# Designing a minibinder against an HPt domain-containing protein

The target is an HPt domain-containing protein from Gemmatimonadota.

Target sequence: MAVKLTSRQQAQLQWLQLLPPKFDRIFRVVEQLSTQQADDVQLRGLARMLDELKAQASGLGIGALADTFGYMGMLMRRGGGHQLKVRGLRELLVGAKINYEGALRSASEEIRVEGDGTNPTPSP

Starting binder sequence: SSEDEFSDAEYKAARKRLLASQYRGLEIKYRGVGDDGSPDAKKANRKYQREKRFLDRFEEELEAQ

Computed backbone of the complex, before any changes:
Amino acid sequence: MAVKLTSRQQAQLQWLQLLPPKFDRIFRVVEQLSTQQADDVQLRGLARMLDELKAQASGLGIGALADTFGYMGMLMRRGGGHQLKVRGLRELLVGAKINYEGALRSASEEIRVEGDGTNPTPSP
Amino acid sequence: SSEDEFSDAEYKAARKRLLASQYRGLEIKYRGVGDDGSPDAKKANRKYQREKRFLDRFEEELEAQ
């Protein structure tokens, strides 16, 4: 009935709940890029947001999303074909939503007794 | 900092690594679905297969260059 989550899981869930509007913004900028209506300010703003999302995901230990936002940033900075960039970003957004739902599930699962009790943390 | 353009090989390698991460995320999303024959389990398995097929198409397109 009552669900007990760790402080880390609570922080992860709170952060994850902020992502759907960010995905919507990514989608809108990608669609504007596909119709050549995205201006430089929008593109730089998106790249900055992706850098922030990558850093936030990394700090929370959600490595799959950190990698996804990182690759989106790489693709945003790629030279060359416009069509490849749009196509790649659309694919990355699909994958980001899959990884988002996996992270939601992981963060929502109650912590059961992990391992075999207290393991001393190695200290060099 | 200066921008380095990614070569086609670097882009392809990055997409392959990300695709592997997406497959792992898919497995996590559907972890524990089970197969008890119930309508809910069958529905969840159909959704899993649909999403997997979507990733498989990305993989096929990547292999085709």

Every effect on binding described below comes from a computed interface score, and the structures are computed too; none of it was measured in an experiment.

1. The first variant carried two mutations near the end of the binder's first helix: lysine 29 to arginine and, in the loop just after it, arginine 31 to lysine. In the parent sequence, Lys29 formed a salt bridge with target Glu101, and its backbone hydrogen-bonded to target Arg105. Arg31 made a salt bridge with target Glu109 and a backbone hydrogen bond to Arg105. The modelled interface deteriorated sharply, and the parent sequence was kept. No reliable placement was predicted, so the new contacts cannot be read. Both swaps preserved positive charge, which suggests that charge alone was not enough here; size and shape may also matter.

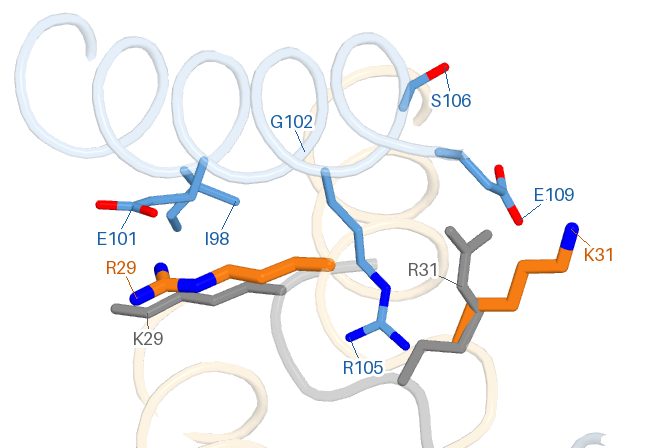
Lysine 29 to arginine and arginine 31 to lysine, with the old side chains in gray, the new ones in orange and target residues including Glu101, Arg105 and Glu109 in blue. Throughout, dashed lines are the polar contacts of just the one model drawn; the text goes by what most predictions agree on, which may be fewer bonds.

2. The next variant combined aspartate 8 to tyrosine with arginine 17 to methionine, both in helix 1. Asp8 formed a salt bridge with target Arg78, while Arg17 made only slight contact with target Asp67. The pair was predicted to be deleterious, and the parent sequence stood. The model gave no trustworthy view of the new contacts. One plausible reason is lost charge: tyrosine cannot replace aspartate's salt bridge to Arg78, and methionine has no positive charge to offer Asp67. The two effects cannot be separated.

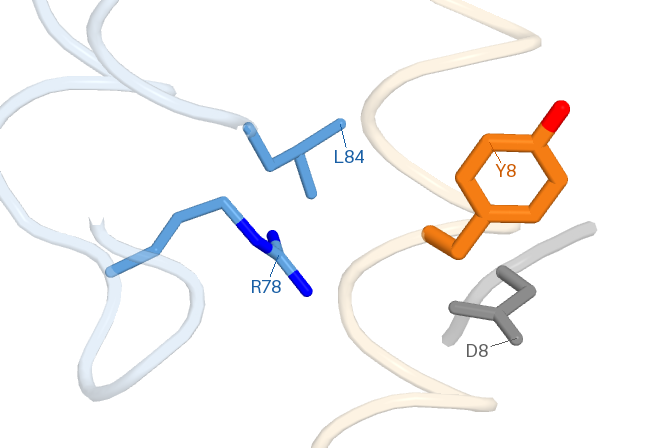
Aspartate 8 to tyrosine, shown with target Arg78 and Leu84.

3. Here phenylalanine 6 to leucine, in the loop before helix 1, was paired with leucine 26 to isoleucine, late in that helix. Phe6 rested against target Met74, and Leu26 against target Ile98. This variant underperformed the parent sequence in silico and was not carried forward. Its binding arrangement was too uncertain to interpret. Both replacements were still hydrophobic, so a loss of greasy character does not explain the result; a poorer fit is possible, but the variant cannot say at which position.

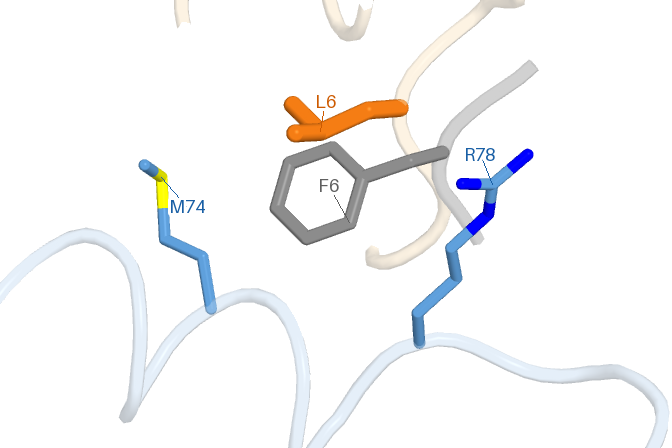
Phenylalanine 6 to leucine, beside target Met74 and Arg78.

4. Position 26 was then changed alone, leucine 26 to phenylalanine. The old side chain sat against target Ile98. The modelled interface deteriorated, and leucine was retained. The prediction did not settle on a dependable pose, but the mutation was isolated, so the decline belongs to it. Phenylalanine is bulkier than leucine, and the likely inference is that the space near Ile98 did not accommodate the larger ring well.

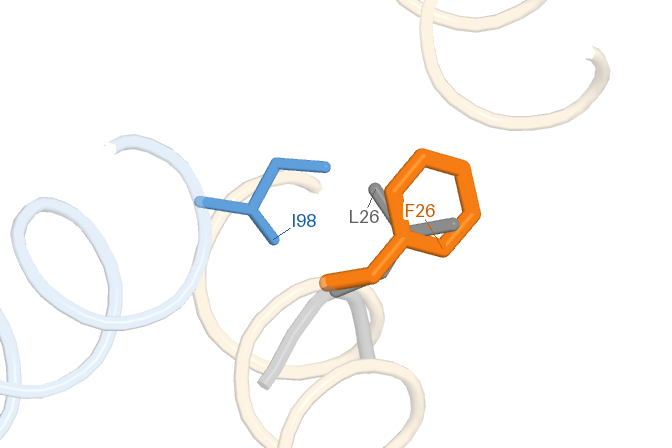
Leucine 26 to phenylalanine, with target Ile98.

5. Another single mutation, phenylalanine 58 to tyrosine, fell in helix 2. Phe58 lay against target Glu91, using its ring rather than a charge. Tyrosine was predicted to be deleterious, so the parent sequence continued unchanged. No new contacts could be assigned with confidence. The two side chains differ by one hydroxyl group, so the added polarity, or the room it needs, probably suited this site less well than a plain ring.

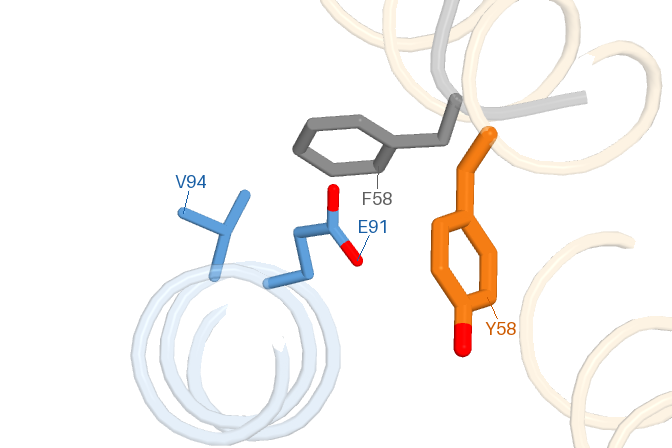
Phenylalanine 58 to tyrosine, near target Glu91 and Val94.

6. This variant joined tyrosine 11 to phenylalanine, in helix 1, with glutamate 61 to lysine, in helix 2. Tyr11 lay against target Arg78. Glu61 was close to target Glu91, placing two negative charges near each other. The variant outperformed the parent sequence in silico, and both mutations were carried forward. Phe11 now touched target Tyr71, Met74, Leu75 and Arg78, while Lys61 formed a salt bridge with Glu91. Replacing like charges with opposite ones is a likely contributor, as is the wider hydrophobic contact, but their shares are unknown.

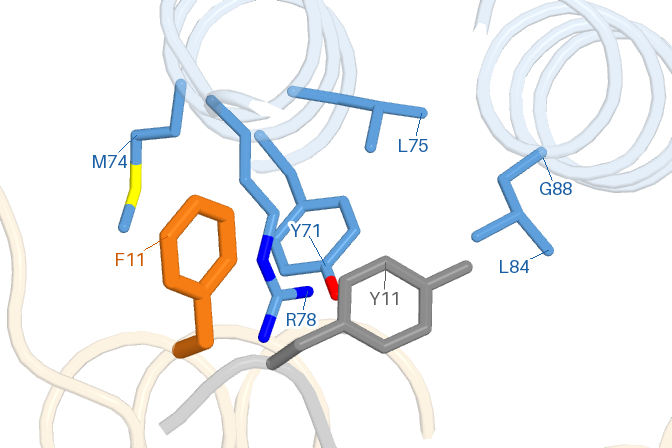
Tyrosine 11 to phenylalanine, with target residues including Tyr71, Met74, Leu75 and Arg78.

7. In the middle of helix 1, serine 21 was changed to histidine. Ser21 was a small residue resting on target Ala64. On this parent sequence the mutation was predicted to be deleterious, and serine was kept. Yet histidine reached further than serine: it touched target Gly63 and Ala64 and hydrogen-bonded to target Asp67. These added contacts do not explain the decline. A larger side chain may have carried a cost in fit that the contact list does not show.

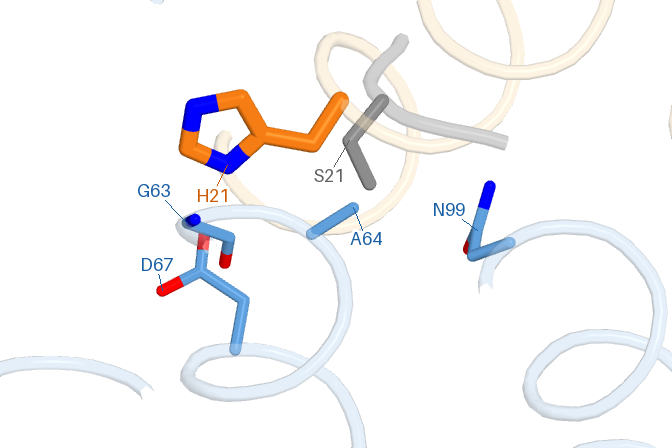
Serine 21 to histidine, with target Gly63, Ala64, Asp67 and Asn99.

8. Leucine 18 to isoleucine was a subtle change in helix 1, since the two side chains have the same atoms in a different arrangement. Leu18 touched target Asp67, Thr68 and Tyr71. The modelled interface improved by a large margin, and isoleucine joined the parent sequence. Ile18 kept Asp67 and Tyr71 but gave up Thr68. Elsewhere, Phe11 gained a backbone hydrogen bond to Tyr71, Arg15 reached target Leu92 and Phe58 reached Val94, though a few other contacts disappeared. The changed shape probably suited the site better, but the contacts do not fully account for so large a gain.

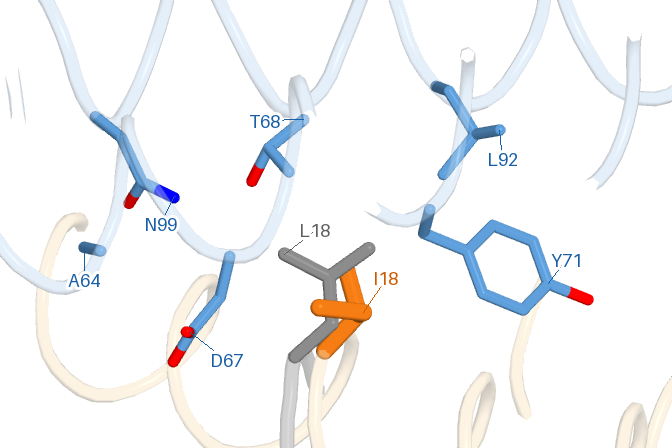
Leucine 18 to isoleucine, with target residues including Asp67, Thr68 and Tyr71.

9. Two further helix 1 mutations came together: arginine 17 to glutamate and tyrosine 30 to glutamine. Arg17 now formed a salt bridge with target Asp67, whereas Tyr30 only grazed target Arg105. The variant was predicted to be strongly deleterious, and the parent sequence remained in place. Its pose was too uncertain to list contacts. Glutamate reverses the charge opposite Asp67, so repulsion is a reasonable suspicion, although the change at position 30 was not tested separately.

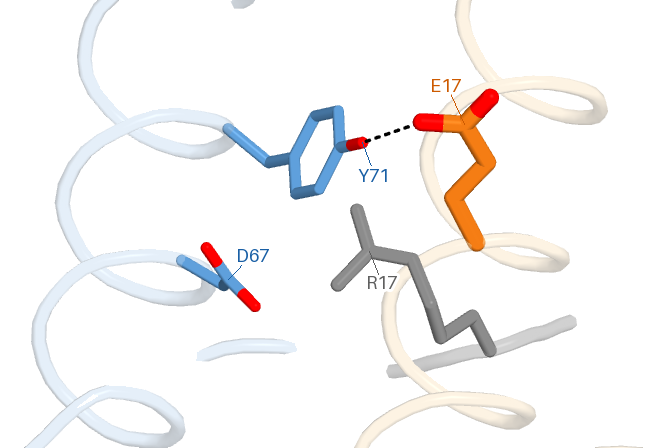
Arginine 17 to glutamate, facing target Asp67 and Tyr71.

10. Arginine 15 to asparagine, in helix 1, was combined with glutamate 51 to aspartate, in helix 2. Arg15 lay along target Tyr71 and Leu92; Glu51 touched target Ile98. The variant underperformed, and neither mutation was kept. Asn15 hydrogen-bonded to Tyr71 but lost Leu92, while Asp51 still touched Ile98. Farther away, the salt bridge from Asp8 to Arg78 and the contact from Leu26 to Ile98 were gone, despite some gains. Asparagine's shorter side chain may explain the missing Leu92 contact, but the overall loss belongs to the pair.

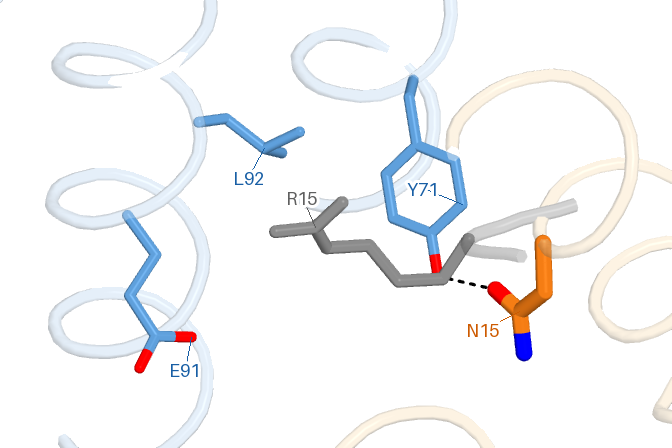
Arginine 15 to asparagine, with target Tyr71, Glu91 and Leu92.

11. This variant returned isoleucine 18 to leucine and changed arginine 31 to tyrosine. Ile18 touched target Asp67 and Tyr71. Arg31 held a salt bridge with target Glu109 and a backbone hydrogen bond to target Arg105, whose like charge was also close. The modelled interface deteriorated, so the parent sequence kept isoleucine and arginine. Leu18 regained Thr68, and Tyr31 retained the backbone hydrogen bond but not the salt bridge. Tyrosine's lack of positive charge explains that missing link; how much each mutation contributed remains open.

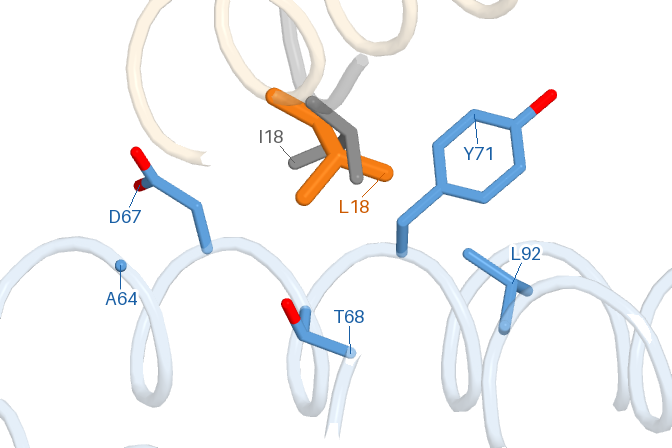
Isoleucine 18 to leucine, with target residues including Asp67, Thr68 and Tyr71.

12. Phenylalanine 11 and arginine 15, neighbors along one side of helix 1, were both changed to methionine. Phe11 touched target Tyr71, Met74 and Arg78 and made a backbone hydrogen bond to Tyr71. Arg15 lay against Tyr71 and Leu92. In silico, the variant fell far behind the parent sequence, which was retained. Met11 kept Tyr71 and Arg78 but lost Met74 and the backbone hydrogen bond; Met15 kept both of its neighbors. Losing an aromatic ring and a positive charge together may have been costly, but the pair does not reveal which mattered more.

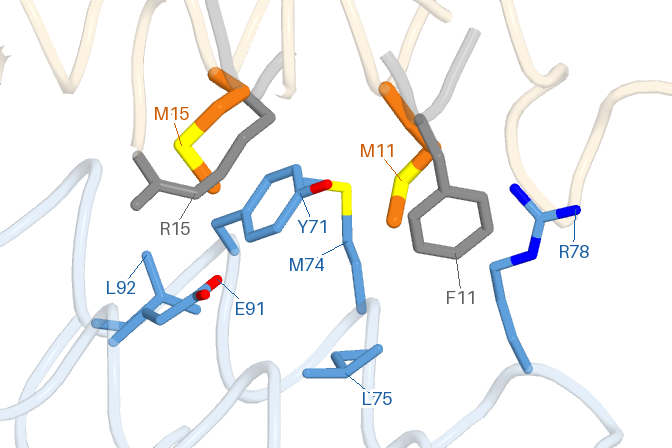
Phenylalanine 11 and arginine 15 to methionine, with target residues including Tyr71, Met74 and Leu92.

13. Arginine 31 to glutamine, in the loop, was joined by leucine 55 to lysine, in helix 2. Arg31 had its salt bridge to target Glu109 and backbone hydrogen bond to target Arg105, and Leu55 lay against target Ile98. A large predicted loss followed, and the parent sequence was unchanged. The variant's contacts could not be resolved. Glutamine is uncharged and so cannot pair with Glu109 as arginine did, while lysine brings a charge to a hydrophobic neighbor. Either could have hurt.

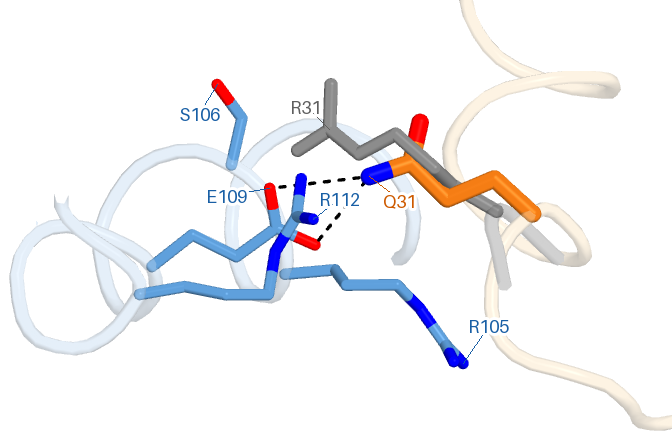
Arginine 31 to glutamine, with target residues including Arg105 and Glu109.

14. Isoleucine was placed at two helix 1 positions, replacing arginine 15 and serine 21. Arg15 lay along target Tyr71 and Leu92, and Ser21 rested on target Ala64. The double variant was predicted to be much worse, leaving the parent sequence as it was. No secure pose emerged. Isoleucine is shorter than arginine and uncharged, and it is bulkier than serine; either difference could have disturbed the fit, and the pair cannot tell them apart.

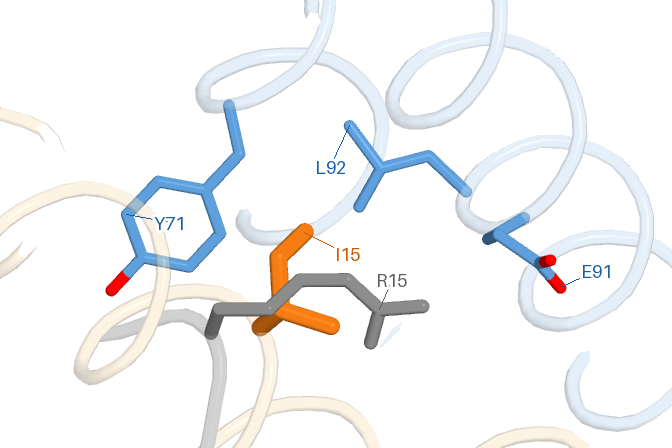
Arginine 15 to isoleucine, with target Tyr71, Glu91 and Leu92.

15. Arginine 15 to lysine was tried with glutamate 51 to valine. As before, Arg15 lay against target Tyr71 and Leu92, and Glu51 against target Ile98. The modelled interface deteriorated severely, and both original residues stayed. The binder shifted on the target: Lys15 had only a marginal contact with Tyr71, Val51 a faint one with Glu91, and Asp8's salt bridge to Arg78 was lost. Lysine preserves the charge but not arginine's broad, flat end group, which may have mattered, though the valine change clouds that reading.

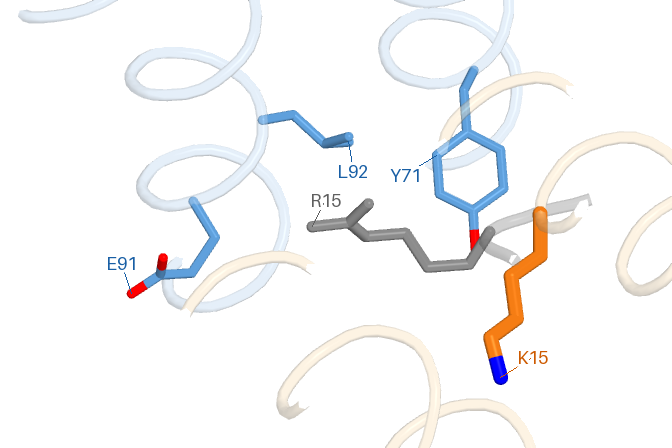
Arginine 15 to lysine, with target Tyr71, Glu91 and Leu92.

16. Phenylalanine 6 to leucine reappeared, now with leucine 55 to glutamate. Phe6 touched target Met74, and Leu55 touched target Ile98. The variant was predicted to be highly deleterious, and the parent sequence was retained. Its contacts were not predicted clearly enough to describe. A negative charge beside hydrophobic Ile98 is a likely liability, but the accompanying change at position 6 prevents a firm assignment.

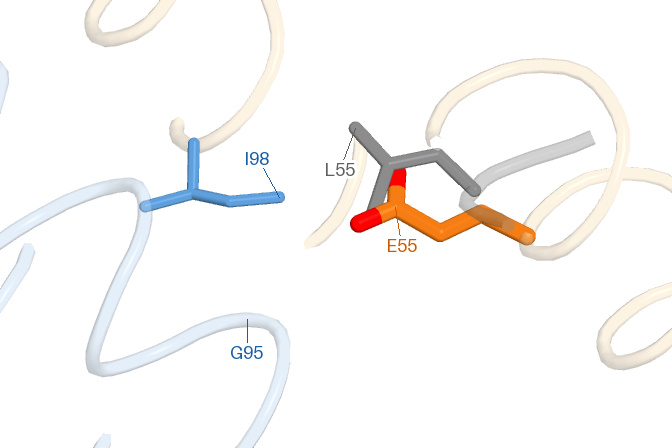
Leucine 55 to glutamate, laid onto the earlier design's pose, with target Gly95 and Ile98.

17. Glycine 25 to proline, within helix 1, was paired with arginine 31 to glutamine. Gly25 only skimmed target Ile98, Asn99 and Gly102; Arg31 again supplied the salt bridge to target Glu109. The variant performed far worse in silico, and the parent sequence continued. Once more, no dependable contacts were available. Proline commonly disrupts helices, and glutamine removes the charge facing Glu109, so both mutations are suspects.

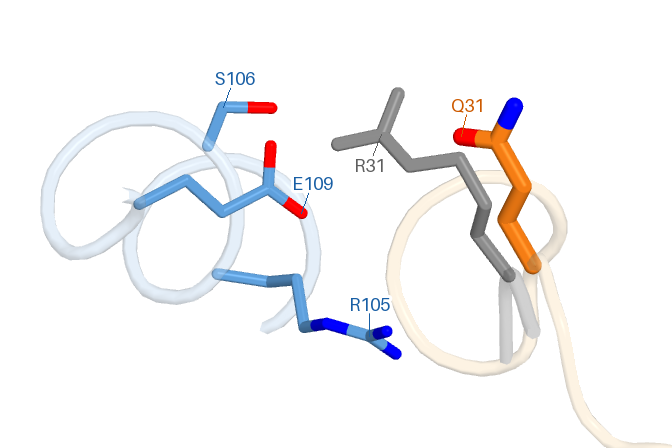
Arginine 31 to glutamine, laid onto the earlier design's pose, with target Arg105, Ser106 and Glu109.

18. The last variant combined phenylalanine 6 to leucine with serine 21 to histidine. Phe6 rested on target Met74, and Ser21 on target Ala64. Together they were predicted to be beneficial, and both entered the parent sequence. Leu6 still touched Met74. His21 contacted Ala64 and Asp67, hydrogen-bonded to Asp67, and made a backbone hydrogen bond to target Asn99. Arg15 also gained a salt bridge with target Glu91. The added polar contacts may have helped, but histidine had been unfavorable alone on an earlier parent, so its effect appears to depend on context.

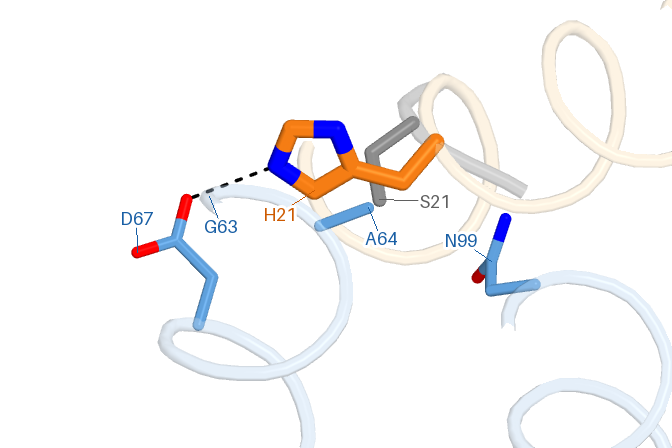
Serine 21 to histidine, with target Gly63, Ala64, Asp67 and Asn99.

The overall best design is therefore this last variant. It differs from the start by Leu6, Phe11, Ile18, His21 and Lys61, and its modelled interface is far better than the starting one.

Final binder sequence: SSEDELSDAEFKAARKRILAHQYRGLEIKYRGVGDDGSPDAKKANRKYQREKRFLDRFEEKLEAQ

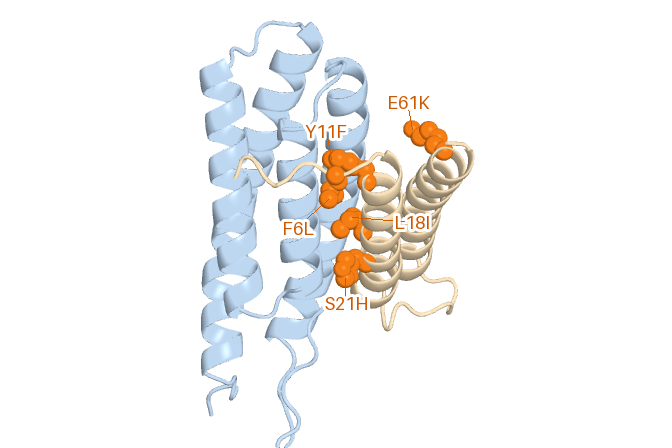
The whole final complex, with the target in pale blue, the binder in pale orange and the side chains that differ from the start as orange spheres.

What does this target want from a binder? The predictions favor a hydrophobic strip along helix 1. Phe11 and Ile18 meet target Tyr71, with Phe11 also covering Met74 and Leu75, while Leu26 meets Ile98. Shape matters as much as greasiness: isoleucine was clearly preferred to leucine at position 18, and phenylalanine was unfavorable at position 26. In helix 2, position 58 favored phenylalanine over tyrosine.

Around that strip, charges should complement the target. Arg15 and Lys61 face Glu91, Arg31 faces Glu109, and Asp8 faces Arg78. At position 15, asparagine, methionine, isoleucine and lysine all appeared in weaker variants, and at position 31 so did lysine, tyrosine and glutamine. Arginine is thus the safer choice at both, although every one of those tests included a second mutation. His21 can engage Asp67, but its value depended on its surroundings.

The predictions advise against putting a charge at position 55, reversing the charge at position 17 or introducing proline at position 25. These cautions are provisional, because each change was tested only in a pair. The broader lesson is to match shape and charge together, and to retest a promising residue when its neighbors change.